The target is a DUF4259 domain-containing protein from Herbaspirillum.

Target sequence: MGAWSYEPFGNDDACDWIAQLKESNDLGMLDAVFDVVLSFEGSYLEVTEACEAIAAAEVLARLLGNYGTGDAGPEAVNAWIKRVEVQPPTSLLAKANLALERIGSGPSELKELWAESDDVEAWLASVAELQRRVSGGANNSNYRP

Starting minibinder sequence: NKKLKKLLILFKKDKISLKKIKEIFEKLLPKSSKGKYLIKVFKKNGKKHPEKYIKLIIKYLSQ

Every structure and outcome here is a computational prediction, and none has been measured at the bench.

## Mutant 1: Y53V

Predicted binding is greatly reduced by Y53V, in helix 4 of the binder. The tyrosine rests against target V36, whereas the valine only grazes target F40. Contacts also shift in helix 3, where binder S33 loses its hydrogen bond to target D26 and binder K34 its salt bridge to target D35. Valine probably lacks the reach to cover this hydrophobic patch. The starting design remains the parent.

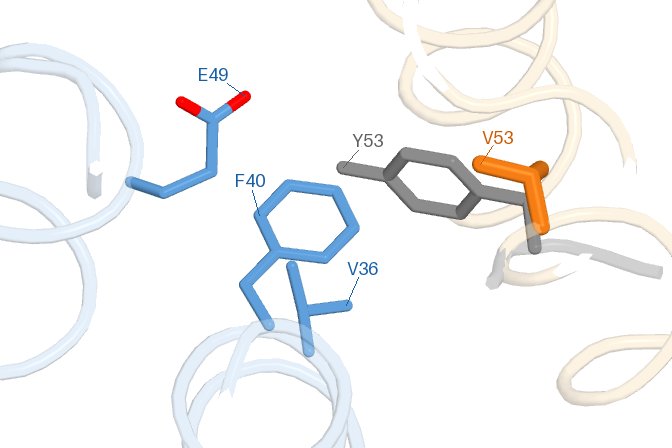
Y53V beside target V36, F40 and E49, with the old side chain in gray, the new one in orange and target residues in blue. Dashes in these pictures mark polar contacts in a single prediction; the text counts only contacts that most of the models share.

## Mutant 2: K44R

With K44R, in helix 3, the binder is predicted to bind more tightly. The lysine only brushes target T48. The arginine lies against T48 and forms salt bridges with target E49 and E52, and binder V41 now meets target V36. The charge is the same, so the gain likely comes from arginine's longer reach and broad guanidinium group, which can engage neighboring carboxylates together. This mutant becomes the parent.

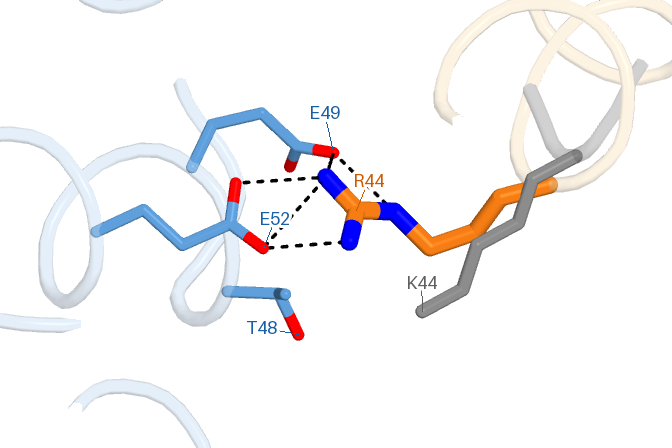
K44R with target T48, E49 and E52.

## Mutant 3: L56V

L56V, in helix 4, leaves predicted binding essentially unchanged. The leucine contacts target V36, and the shorter valine contacts target D35 instead. Binder K52 loses its hold on target S39, while binder N45 and H49 gain hydrogen bonds to target E46, and binder Y53 gains one to target E49. These losses and gains may offset each other in this parent. L56 stays.

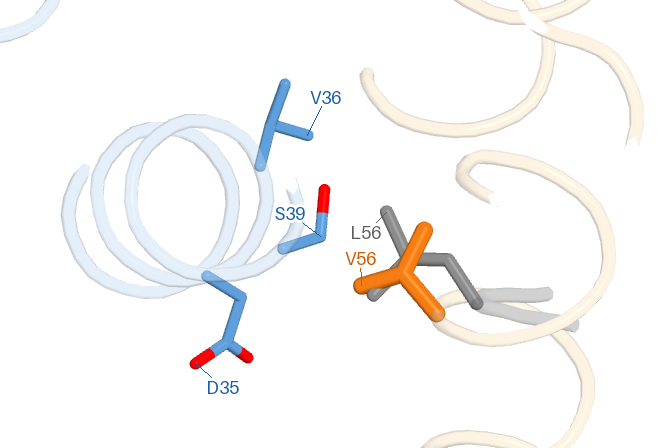
L56V with target D35, V36 and S39.

## Mutant 4: N45S

N45S, in helix 3, improves predicted binding. Both asparagine and serine hydrogen-bond to target E49, and no other contact changes, so the contacts do not explain the gain. The smaller side chain may simply fit more easily beside the glutamate. The parent now carries K44R and N45S.

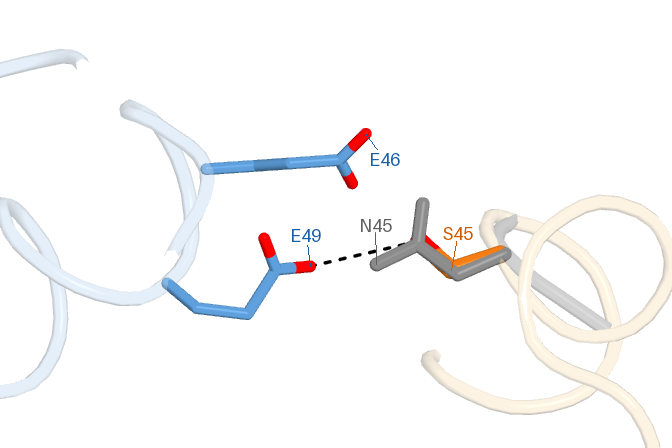
N45S with target E46 and E49.

## Mutant 5: N1S

Predicted binding is about the same after N1S. The position lies in the loop at the binder's N-terminus, and neither residue makes a lasting contact with the target. That fits a swap between small polar side chains away from the interface. The change is not kept.

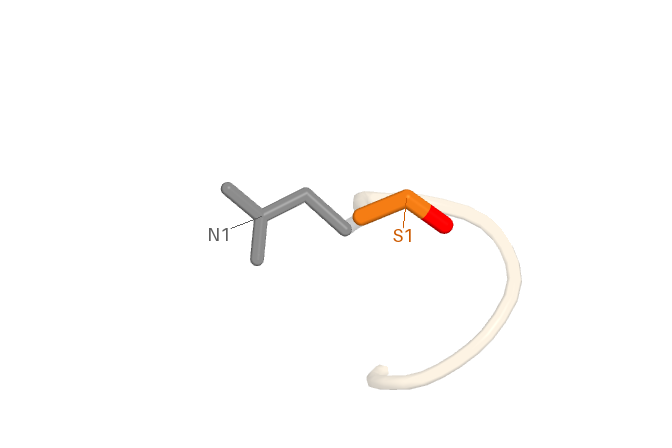
N1S, with no target residue near enough to draw.

## Mutant 6: K52F

The K52F mutant, changed in helix 4, is predicted to bind more weakly. The lysine lies along target S39 and F40 and donates a hydrogen bond to the S39 backbone. The phenylalanine gives all of this up and touches target S43 instead. An aromatic ring might seem a natural partner for F40, but the site appears to prefer a flexible chain with a polar tip. The parent keeps K52.

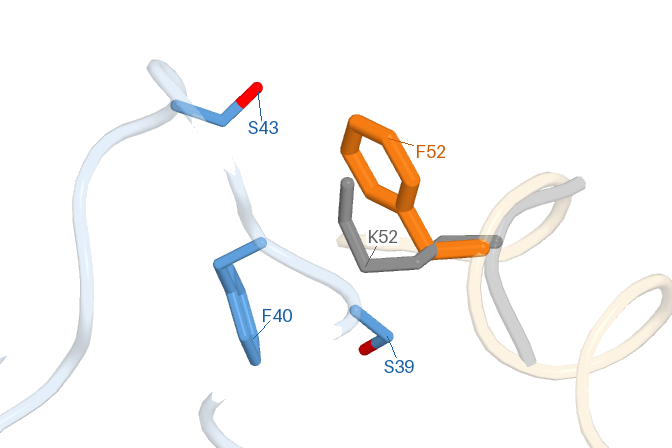
K52F with target S39, F40 and S43.

## Mutant 7: K34P

K34P, in helix 3, makes no clear difference to predicted binding. The lysine touches target G28 and A32 and forms salt bridges with target D31 and D35, while the proline retains only G28. Binder S33 also loses its hydrogen bonds to target D26 and the M29 backbone. New contacts may compensate, including a salt bridge from binder K36 to target E23. The lysine's own salt bridges seem dispensable, but the change brings no benefit and is dropped.

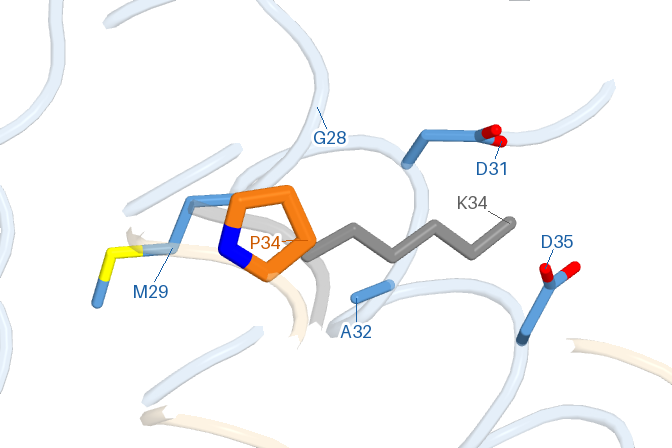
K34P with target G28, M29, D31, A32 and D35.

## Mutant 8: K48S

For K48S, in helix 3, predicted binding holds level. The lysine leans against target E46 and forms a salt bridge with it, and the serine hydrogen-bonds to the same glutamate. A neutral donor appears to serve this loop residue about as well as a positive charge. The parent stays as it is.

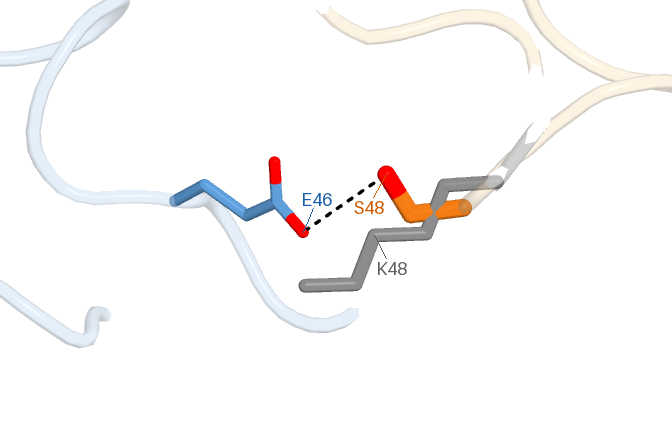
K48S with target E46.

## Mutant 9: V41F

V41F, in helix 3, reduces predicted binding. The valine contacts target V36, and the phenylalanine keeps that contact while extending to target E49. Around it, binder S45 loses its hydrogen bond to E49, binder H49 leaves target F40, and binder Y53 leaves V36. The ring probably crowds its neighbors, costing more than it adds. V41 is retained.

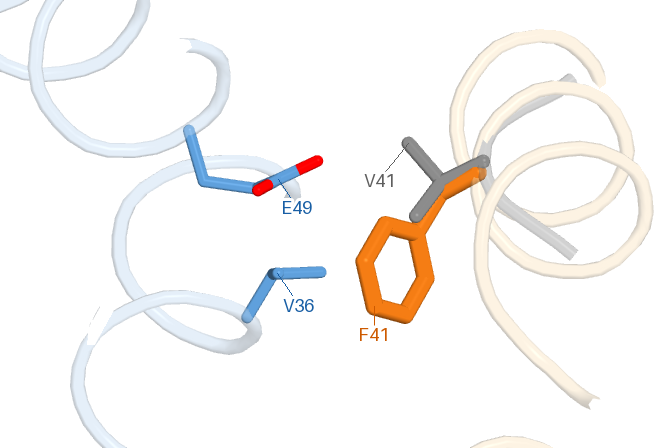
V41F with target V36 and E49.

## Mutant 10: S45D

Predicted binding shows little change with S45D, in helix 3. The serine's hydrogen bond to target E49 disappears, and the aspartate puts a negative charge close to target E46 and E49. Repulsion would be expected, but binder H49 gains a hydrogen bond to E46 and binder L56 reaches target S39, which may balance it. The bond from position 45 is apparently not essential. Serine stays in the parent.

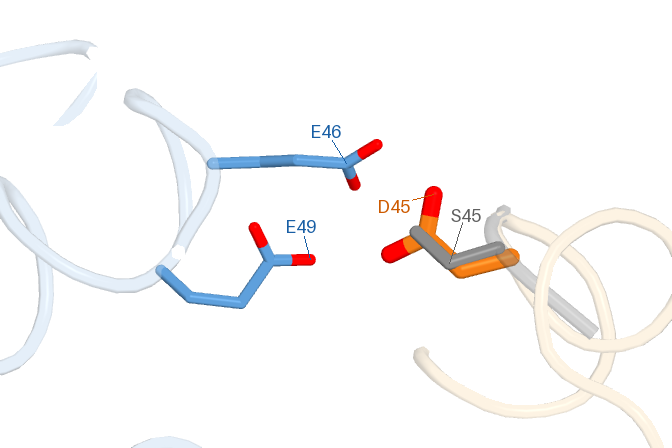
S45D with target E46 and E49.

## Mutant 11: L38R

L38R, in helix 3, is predicted to bind far more weakly. The leucine sits against target A32. The arginine still touches A32 and adds a salt bridge to target D35, but binder K34 loses its own bridge to D35, and binder S33 loses its hydrogen bonds to target D26 and the M29 backbone. A long, charged side chain probably suits this nonpolar spot poorly, even with an acid within reach. The change is discarded.

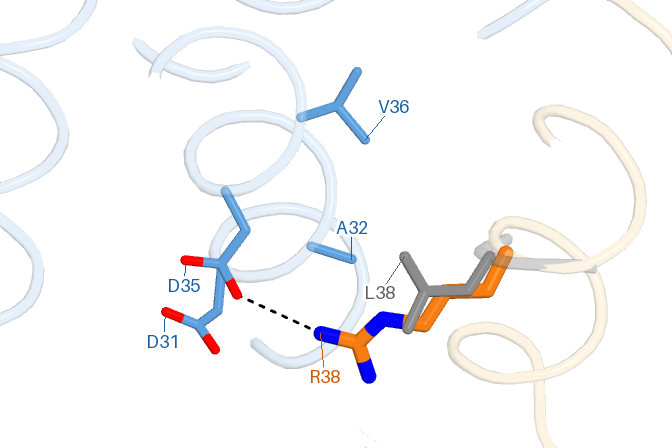
L38R with target D31, A32, D35 and V36.

## Mutant 12: K34R

Predicted binding is improved by K34R, in helix 3. The arginine keeps the lysine's contact with target G28 and its salt bridge to target D31, and now also lies along D31, while letting go of target A32 and D35. Binder K52 shifts its hydrogen bond from the backbone of target S39 to the side chain. A closer fit against D31 may account for the gain, since the proline mutant suggests that salt bridges alone count for little here. K34R joins K44R and N45S in the parent.

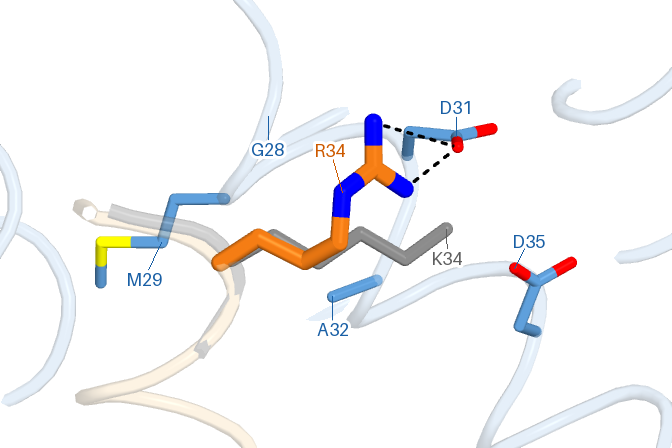
K34R with target G28, M29, D31, A32 and D35.

## Mutant 13: L38A

With L38A, in helix 3, predicted binding is reduced. The alanine makes no stable contact where the leucine met target A32, and binder L56 comes away from target V36. A new salt bridge from binder K59 to target D35 does not make up the difference. Together with L38R, this suggests that the position needs a side chain both nonpolar and large enough to reach A32. L38 remains.

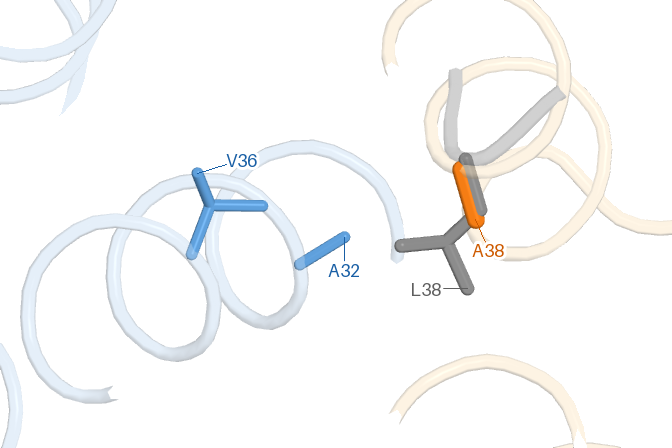
L38A with target A32 and V36.

## Mutant 14: I39F

I39F has no appreciable effect on predicted binding. Although the position is in helix 3, right beside binder L38, neither isoleucine nor phenylalanine makes a persistent contact with the target. The side chain presumably points away from the interface, so the added bulk offers nothing. The parent keeps I39.

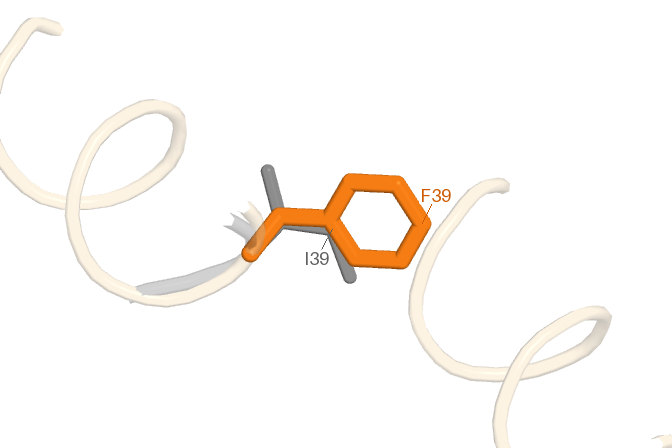
I39F, with no target residue within drawing range.

## Mutant 15: L56V

L56V, in helix 4, is made again on a parent that has since gained N45S and K34R, and predicted binding is sharply reduced. The leucine here contacts target V36 and S39, whereas the valine only skims these and target D35. The same change was neutral in mutant 3, where the leucine met only V36 and the valine made a firm contact with D35. The value of leucine's length therefore seems to depend on the rest of the interface. The change is not carried forward.

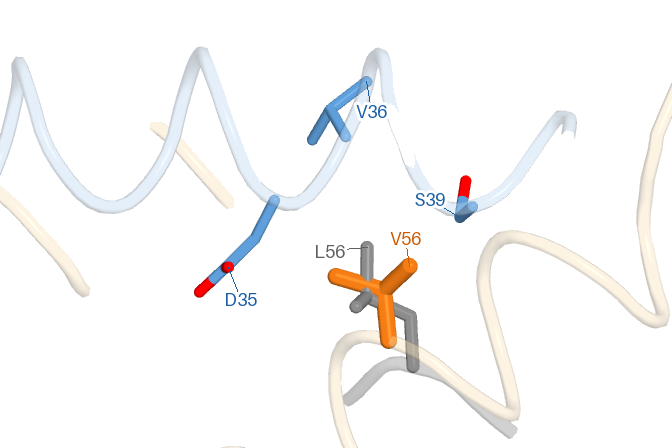
L56V with target D35, V36 and S39.

## Mutant 16: V41M

The V41M mutant, changed in helix 3, is predicted to bind much more weakly. Despite its length, methionine makes only glancing contact with target V36, which the valine meets well. Binder K40 loses its hydrogen bond to target Q20, and binder K52 loses its bond to target S39. Both larger residues tried here fare poorly, which points to a snug site suited to compact valine, though the contacts do not explain why methionine costs more than phenylalanine. V41 stays.

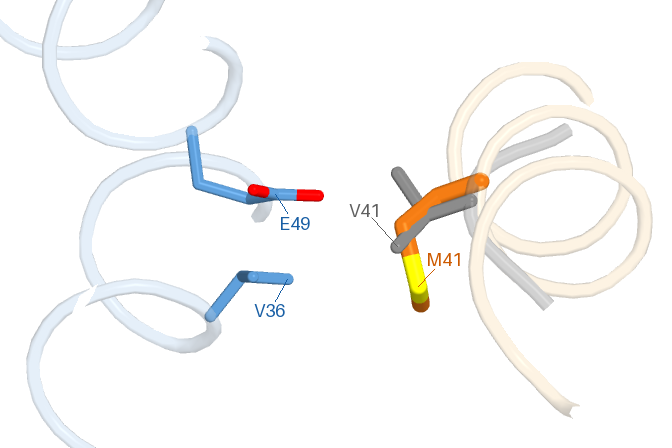
V41M with target V36 and E49.

## Mutant 17: L56S

Predicted binding falls with L56S, in helix 4. The serine loses the leucine's contact with target V36 and hardly reaches target S39, and binder V41 also slips off V36. Binder R34 gains a salt bridge to target D35, which may be why the drop is smaller than for valine on the same parent. In this background, both shorter residues appear to leave V36 poorly covered. The parent is retained.

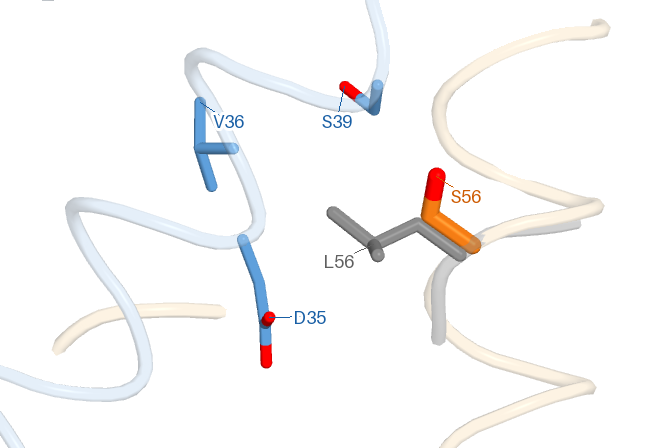
L56S with target D35, V36 and S39.

## Final design

The best design is mutant 12, which carries K34R, K44R and N45S. It is predicted to bind far more tightly than the starting design, and its interface is modelled with confidence.

Final sequence: NKKLKKLLILFKKDKISLKKIKEIFEKLLPKSSRGKYLIKVFKRSGKKHPEKYIKLIIKYLSQ

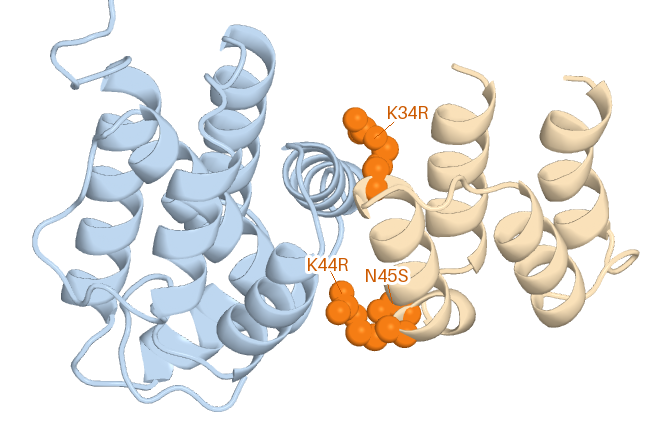
The whole final complex, with the target in pale blue, the binder in pale orange and the side chains that differ from the start as orange spheres.

## What the target wants

The predictions favor a binder whose helices 3 and 4 cover the nonpolar surface around target A32, V36 and F40 with well-matched side chains. That means leucine at binder position 38, compact valine at 41, a large residue such as tyrosine at 53 and, in the final background, leucine at 56. Binder Y37 also makes broad contact, touching target W17, M29, A32, V33 and E52 and hydrogen-bonding to E52, though it was never varied.

Among the polar positions, the predictions favor arginine at binder 44 for target E49 and E52, and arginine at 34 for target D31. Serine is preferred to asparagine at 45, and lysine at 52 suits target S39 and F40. Binder 48 accepts lysine or serine, while the changes tried at 1 and 39 make no predicted difference.

The changes to avoid, by these predictions, are shrinking binder 38, 53 or 56, enlarging 41, and placing phenylalanine at 52 or arginine at 38. Positive charge appears useful against this acidic target only where it leaves the nonpolar contacts and their neighbors undisturbed.